Researcher: The site is a helical surface where greasy and aromatic side chains lie among arginines and glutamates. How does a binder cover the nonpolar parts while accommodating the charges? The target is an ATP-dependent RNA helicase from a Gammaproteobacteria bacterium, possibly just one domain, and the binder is a nanobody.

Target: MNRRTATVAQTATTTPDLIRNRVALLIRHYLSTRSPAIAASVVRHIEQLCDHPEFDGDSEERCMYLRLRRHWRWLSIAPTELRSHV

Starting nanobody: QVQLQESGGGLVQAGGSLRLSCTASGRTSSIFAMGWFRQAPGKDREFVAAILPGLNFTDNAGSVKGRFTISRDNAKNTVYLQMNSLKPEDTAVYYCAAALDILQLLGGEPDYWGQGTQVTVSS

Structure prediction before any mutation:
């Protein structure tokens, strides 16, 4: 019972709070790795959160996440040498 | 425009405890991370602890790990620093800080600073 389409079930049952928890874990991983791929995953989870049909934040929280997404998108595409000057 | 107001500083004996508070007001949608720094006389300002109030994320400097705990209120616009097992070396002005991104905060370049609150630990 342990491998039944976990990805699909997780997507169907994913809540805004679960996405927030994933964002927190990804940020922690980014701090230790500085990986652009982890930064890209942060962006995708922010988008998933803001577009979630059950998103429970107000307009100000959504605005904050959209501003945060812009910064993390830059981290996901910038070469390592350019990021060291930020 | 975000204003940060600290409170809770004071004089305490070594081994004692204090709880600092910081309340953010104004355009709080422009911040995502909050935290604490401290500056002892003659030393550079140093990171103490950070929190993402909207998420389940905290981080502490190694020198205070296990003794200090950062937390937030239900409204997530006030953060607390619980300081236990205080040592004379913890004597400093403690500053609340806030930024849009945790990386700014951890890099020592937050968007906003409080005015600071003095903590003095006597032996």
């Amino acid at each position: 019972m342990n491998r039944r389409t976990a990805t699909v079930a997780q997507t169907a049952t994913t809540t805004p709070d679960l996405i927030r928890n994933r964002v927190a874990l990804l940020i922690r991983h980014y701090l230790s790795t500085r990986s652009p791929a982890i930064a890209a995953s942060v962006v995708r989870h922010i988008e998933q959160l803001c577009d979630h049909p059950e998103f429970d934040g107000d307009s100000e929280e959504r605005c904050m996440y959209l501003r945060l997404r812009r910064h993390w998108r830059w981290l996901s595409i910038a070469p390592t040498e350019l990021r060291s000057h930020v | 425009q975000v204003q940060l107001q600290e409170s809770g500083g004071g004089l305490v004996q070594a081994g004692g405890s204090l709880r600092l508070s910081c309340t953010a007001s104004g355009r709080t949608s422009s911040i995502f991370a909050m935290g604490w720094f401290r500056q002892a006389p003659g030393k550079d300002r140093e990171f103490v602890a950070a929190i993402l109030p909207g998420l389940n994320f905290t981080d502490n400097a190694g020198s205070v790990k296990g003794r200090f705990t950062i937390s937030r209120d239900n409204a997530k616009n006030t953060v607390y620093l619980q300081m236990n097992s205080l040592k004379p070396e913890d004597t400093a002005v403690y500053y609340c800080a806030a930024a849009l991104d945790i990386l700014q905060l951890l890099g020592g370049e937050p968007d906003y600073w409080g005015q600071g609150t003095q903590v003095t630990v006597s032996s």

Modeller: Every structure and binding outcome here is computed by a prediction model, not measured. Numbering runs sequentially along each chain, without an antibody scheme. Each variant mutates the reference, meaning the best nanobody so far.

Researcher: Take serine 29 to arginine, serine 30 to tryptophan and aspartate 101 to isoleucine. The serines rest against target Glu60 and graze Arg67, respectively. The aspartate contacts target Leu68 and hydrogen-bonds to His71 and Trp72.

Modeller: The result is a large predicted loss, with no reliable placement of the binder. Added bulk in CDR1 or lost polarity in CDR3 could be responsible.

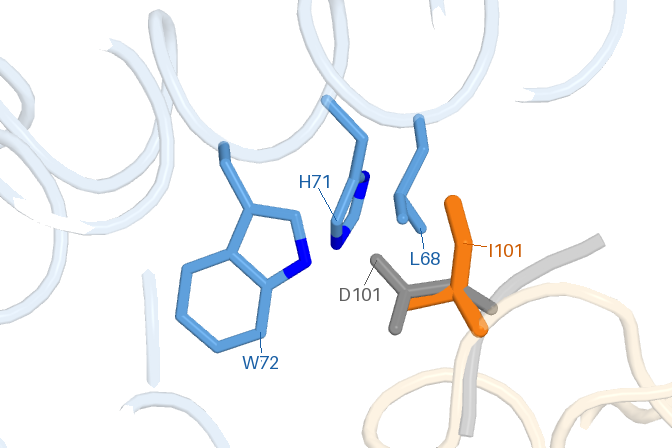
Aspartate 101 to isoleucine near target Leu68, His71 and Trp72, with the old side chain gray, the new one orange and the target blue. Only one of the repeated predictions is pictured each time, with dashes for its possible hydrogen bonds; the description keeps to bonds found in a majority of the models.

Researcher: What about proline 53 to arginine, glycine 54 to phenylalanine and leucine 106 to tyrosine? The proline has no stable contact, the glycine brushes target Arg20 and Tyr65, and the leucine lies on target Leu31.

Modeller: Together they are predicted to improve binding, and this becomes the reference. Binder Arg53 forms a salt bridge with target Glu60, binder Phe54 covers target Glu61 and Met64, and binder Tyr106 keeps the leucine's contact. Charge pairing and added burial plausibly help, though their shares are unknown.

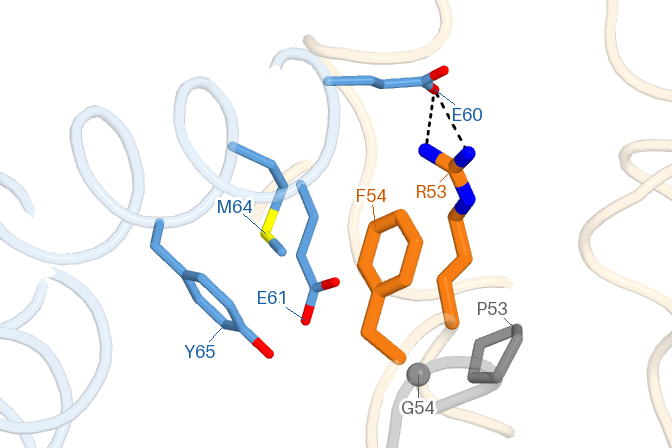
Glycine 54 to phenylalanine and proline 53 to arginine, beside target Glu60, Glu61, Met64 and Tyr65.

Researcher: Consider phenylalanine 32 to threonine, leucine 55 to asparagine and phenylalanine 57 to tyrosine. In order, they touch target Ile27, Met64 and Leu68; Arg20, Val23 and Ala24; and Arg28 and Leu31.

Modeller: By the model, this variant is far less likely to bind, and its position is uncertain. Each mutation adds polarity against largely nonpolar surface, which may explain the combined effect.

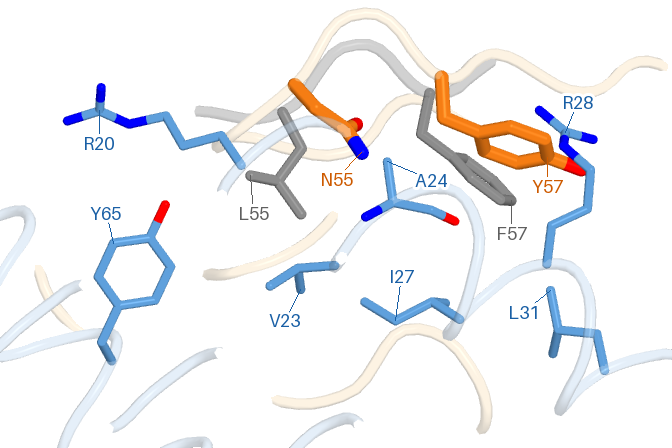
Leucine 55 to asparagine and phenylalanine 57 to tyrosine, overlaid on the reference pose near target Val23, Ala24, Arg28 and Leu31.

Researcher: And leucine 55 to tryptophan alone, against target Arg20, Val23 and Ala24?

Modeller: It is predicted to impair binding severely. The ring leaves target Ala24, reaches Ile27 and hydrogen-bonds to Tyr65, while binder Thr28 loses its hydrogen bond to target Glu60. Despite the new contacts, tryptophan may be too bulky to seat the loop well.

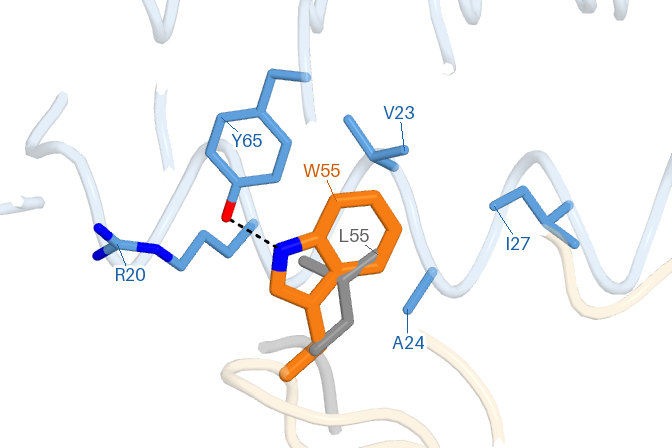
Leucine 55 to tryptophan among target Arg20, Val23, Ala24, Ile27 and Tyr65.

Researcher: How about leucine 55 to isoleucine, phenylalanine 57 to tryptophan and leucine 103 to valine? The first two have the contacts we discussed, and binder Leu103 nestles among target Tyr30, Leu31, Trp72 and Leu75.

Modeller: That gives a predicted loss. The isoleucine keeps the same partners, the tryptophan trades target Leu31 for Ala24, and the valine no longer reaches target Trp72 or Leu75. Shorter reach is one possible cause.

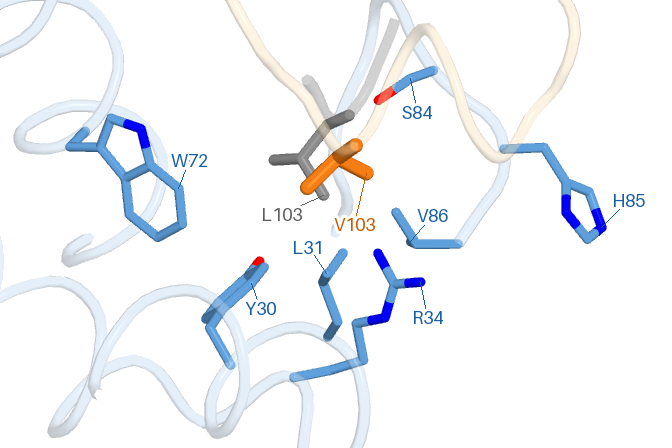
Leucine 103 to valine near target Tyr30, Leu31 and Trp72.

Researcher: What does phenylalanine 54 to glutamate do, where the ring covers target Glu61 and Met64?

Modeller: Binding is predicted to suffer badly. The glutamate touches the same residues but brings negative charge close to target Glu61, and binder Arg53 loses its salt bridge. Repulsion probably compounds the loss of a nonpolar ring.

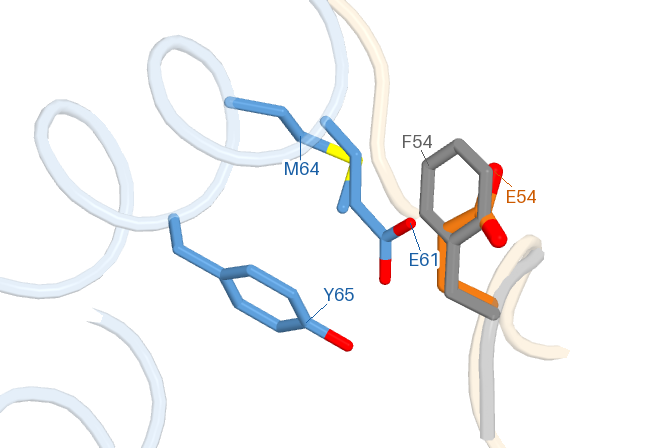
Phenylalanine 54 to glutamate beside target Glu61, Met64 and Tyr65.

Researcher: Take phenylalanine 32 to methionine, asparagine 56 to phenylalanine and tyrosine 106 to isoleucine. Binder Phe32 spans target Ile27, Met64 and Leu68, the asparagine skims target Asn21 and Ala24, and the tyrosine meets target Leu31.

Modeller: The predicted loss is large. The methionine misses target Ile27, the new phenylalanine leans on Asn21, and the isoleucine scarcely reaches Leu31. Binder Leu55 also leaves target Ala24. Packing may be poorer overall, but no mutation can be singled out.

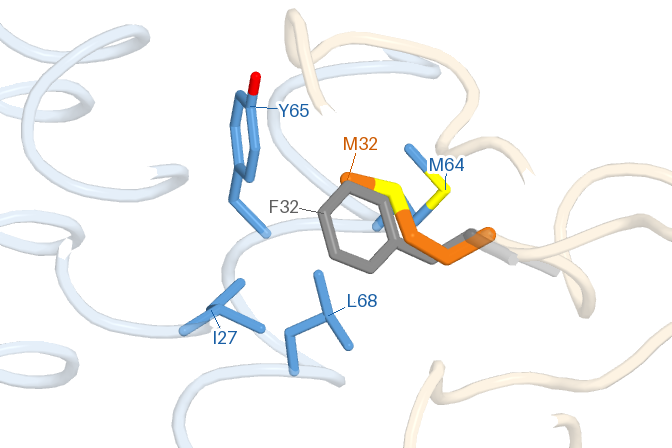
Phenylalanine 32 to methionine near target Ile27, Met64, Tyr65 and Leu68.

Researcher: And tyrosine 106 to lysine, at that contact with target Leu31?

Modeller: Predicted binding is essentially unchanged, so the reference stays. The lysine makes no lasting contact, suggesting that this position contributes little and that the earlier gain comes mainly from CDR2.

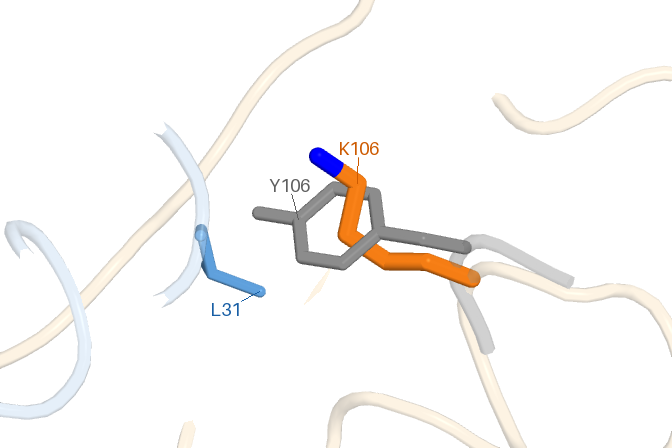
Tyrosine 106 to lysine near target Leu31.

Researcher: What of phenylalanine 54 to leucine, leucine 55 to isoleucine and asparagine 56 to aspartate? This stretch runs from target Glu61 and Met64, across Arg20, Val23 and Ala24, to a light touch on Asn21.

Modeller: The model makes binding much less likely. The new leucine retains the ring's partners, the isoleucine keeps only target Ala24, and the aspartate has no steady partner. Since isoleucine holds its contacts in the earlier variant, the combination may be unsettling the loop.

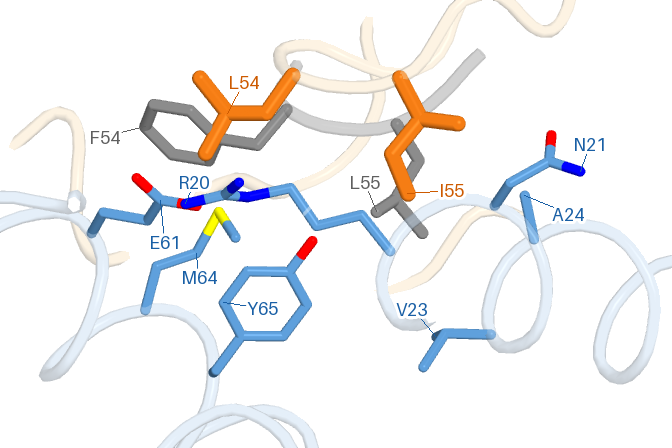
Leucine 55 to isoleucine and phenylalanine 54 to leucine, near target Arg20, Val23, Ala24, Glu61 and Met64.

Researcher: How does phenylalanine 32 to leucine fare against target Ile27, Met64 and Leu68?

Modeller: It is predicted to impair binding. Leucine keeps only target Met64, and binder Asp101 also slips off target Leu68. Being hydrophobic seems insufficient here without the ring's breadth.

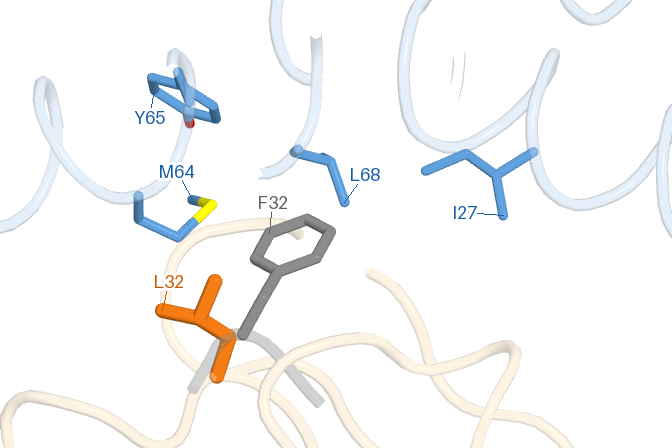
Phenylalanine 32 to leucine near target Ile27, Met64, Tyr65 and Leu68.

Researcher: What about asparagine 56 to proline, given its faint contact with target Asn21 and Ala24?

Modeller: This is a predicted gain, and the proline joins the reference. It sits against target Arg20, Asn21 and Ala24, and its compact ring may both fit the helix and stiffen the loop. Binder Asp59 gains a salt bridge to target Arg28, but that also appears in losing variants, so it is unlikely to be the whole explanation.

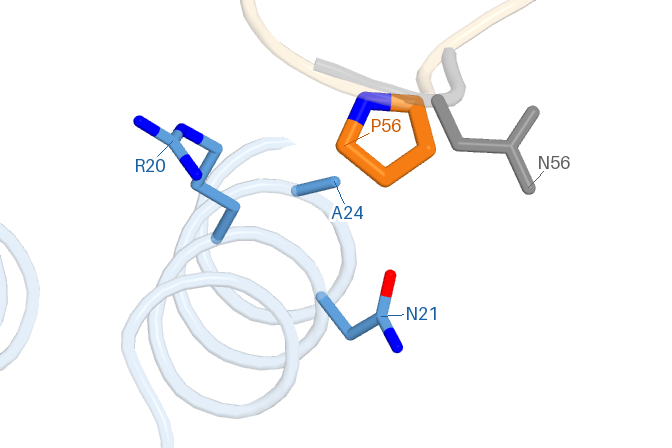
Asparagine 56 to proline against target Arg20, Asn21 and Ala24.

Researcher: And isoleucine 31 to leucine, where the old side chain only grazes target Met64?

Modeller: The model sees no real change in binding, and the isoleucine stays. Leucine finds no stable contact, as might be expected at the interface's edge.

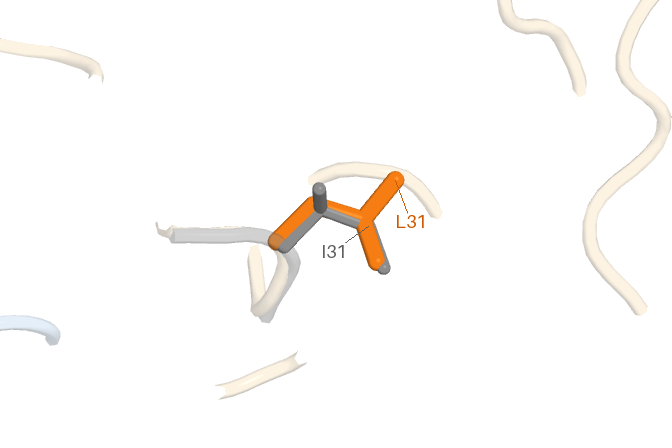
Isoleucine 31 to leucine, with no target residue close enough to draw.

Researcher: Consider serine 29 to leucine, phenylalanine 32 to alanine and leucine 103 to phenylalanine. Their present target partners are Glu60; Met64 and Leu68; and Tyr30, Trp72 and Leu75.

Modeller: A large predicted loss follows. The new leucine stays on target Glu60, the alanine loses Leu68, and the new phenylalanine swaps Tyr30 for His71. Binder Asp101 loses its hydrogen bonds. Removing the ring at 32 is a reasonable suspect, since even leucine falls short there.

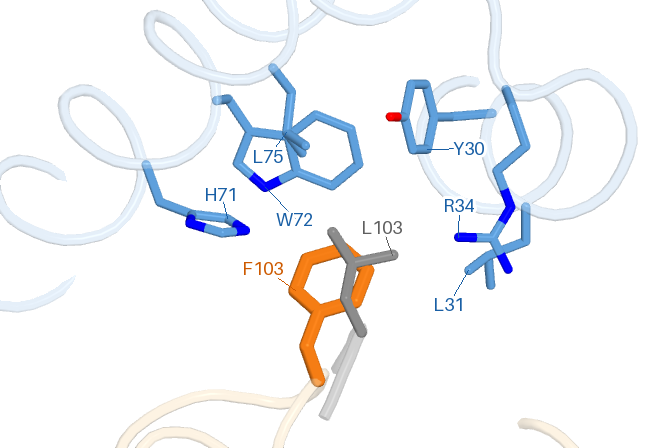
Leucine 103 to phenylalanine among target Tyr30, His71, Trp72 and Leu75.

Researcher: What happens with aspartate 101 to glutamine? The aspartate lies against target Leu68 and His71 and hydrogen-bonds to His71 and Trp72.

Modeller: Predicted binding holds about level, and the reference is unchanged. Glutamine rests on target His71 without the hydrogen bonds, while binder Ile102 picks up target Ile27. Those bonds appear dispensable, or else compensated.

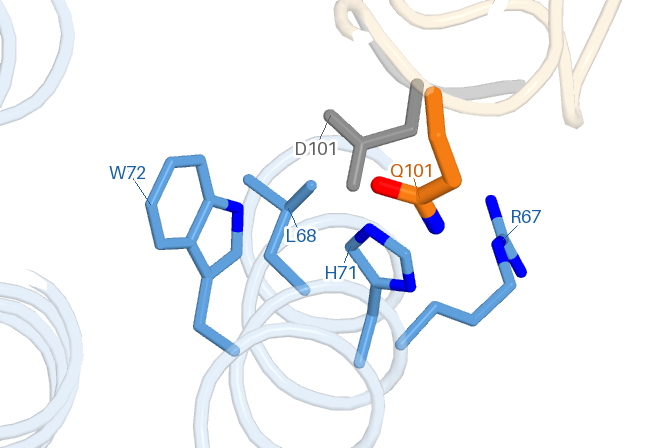
Aspartate 101 to glutamine near target Leu68, His71 and Trp72.

Researcher: Take serine 29 to alanine, phenylalanine 57 to leucine and leucine 100 to arginine. The serine touches target Glu60, the ring spans target Ala24, Ile27, Arg28 and Leu31, and the leucine's backbone hydrogen-bonds to target Arg67.

Modeller: This variant is less likely to bind, by the model. The alanine keeps its contact, the new leucine falls short of target Leu31, and the arginine has no steady partner. Reduced coverage or an unwelcome charge near target Arg67 could each contribute.

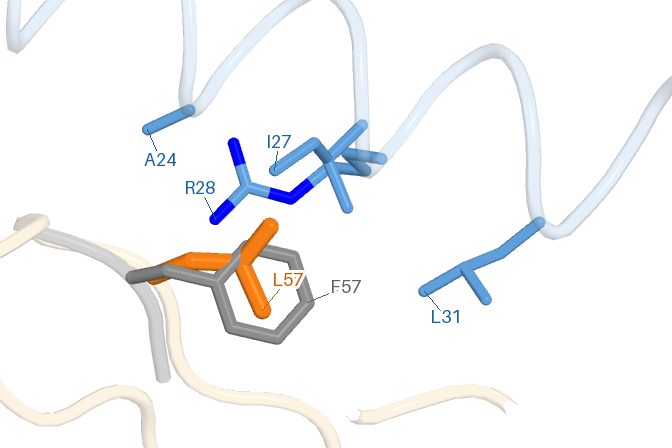
Phenylalanine 57 to leucine along target Ala24, Ile27, Arg28 and Leu31.

Researcher: And phenylalanine 32 to tryptophan, phenylalanine 57 to methionine and threonine 58 to phenylalanine? The first covers target Met64 and Leu68, the second that same stretch from Ala24 to Leu31, and the threonine's backbone bonds to target Arg28.

Modeller: They are predicted to impair binding greatly. The tryptophan adds target Ile27, the methionine loses Ile27 and Leu31, and the backbone bond survives. Binder Asp101 loses its hydrogen bond to target His71. Thinner packing at 57 or crowding at 32 may be involved.

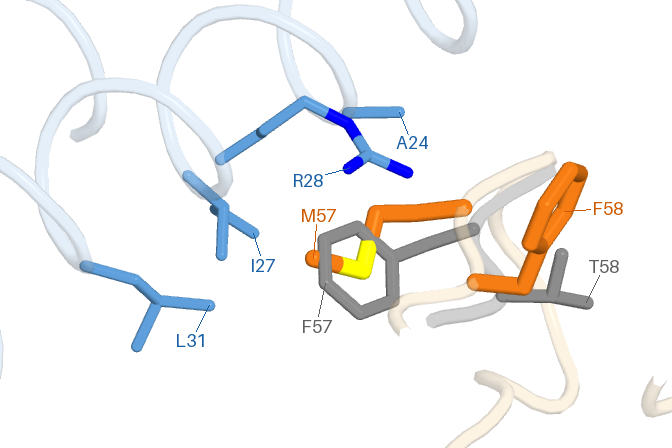
Phenylalanine 57 to methionine and threonine 58 to phenylalanine, near target Ala24, Ile27, Arg28 and Leu31.

Researcher: Which design comes out best overall?

Modeller: The one carrying binder Arg53, Phe54, Pro56 and Tyr106. It shows a large predicted gain over the start, with a confidently modelled interface.

Final nanobody: QVQLQESGGGLVQAGGSLRLSCTASGRTSSIFAMGWFRQAPGKDREFVAAILRFLPFTDNAGSVKGRFTISRDNAKNTVYLQMNSLKPEDTAVYYCAAALDILQLYGGEPDYWGQGTQVTVSS

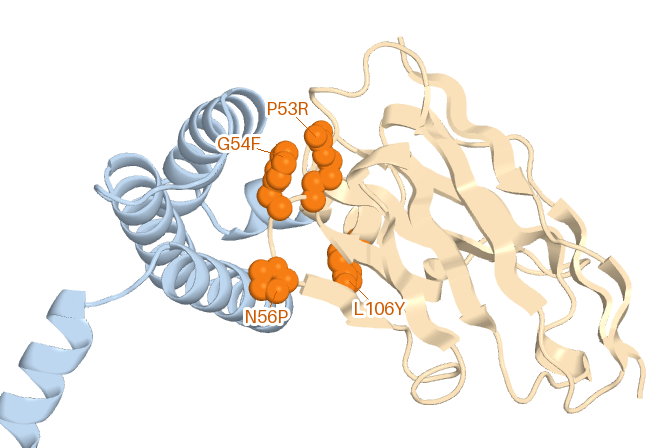
The final complex, with the target pale blue, the binder pale orange and side chains that differ from the start as orange spheres.

Researcher: So what does this target want from a binder?

Modeller: The predictions favor a closely fitted, mostly nonpolar CDR2 flanked by complementary charges. That means binder Phe54 over target Glu61 and Met64, Leu55 against target Arg20 and Val23, and Pro56 on the neighboring helix surface, with binder Arg53 and Asp59 pairing with target Glu60 and Arg28. In CDR1, they favor phenylalanine at 32 over target Met64 and Leu68.

Binder Phe57 along target Ala24 to Leu31, and binder Leu103 beside target Trp72 and Leu75, also look worth keeping, though they only change alongside other mutations. Binder positions 31, 101 and 106 tolerate the single substitutions tried. The predictions argue against negative charge at binder position 54, tryptophan's bulk at 55 and a smaller side chain at 32.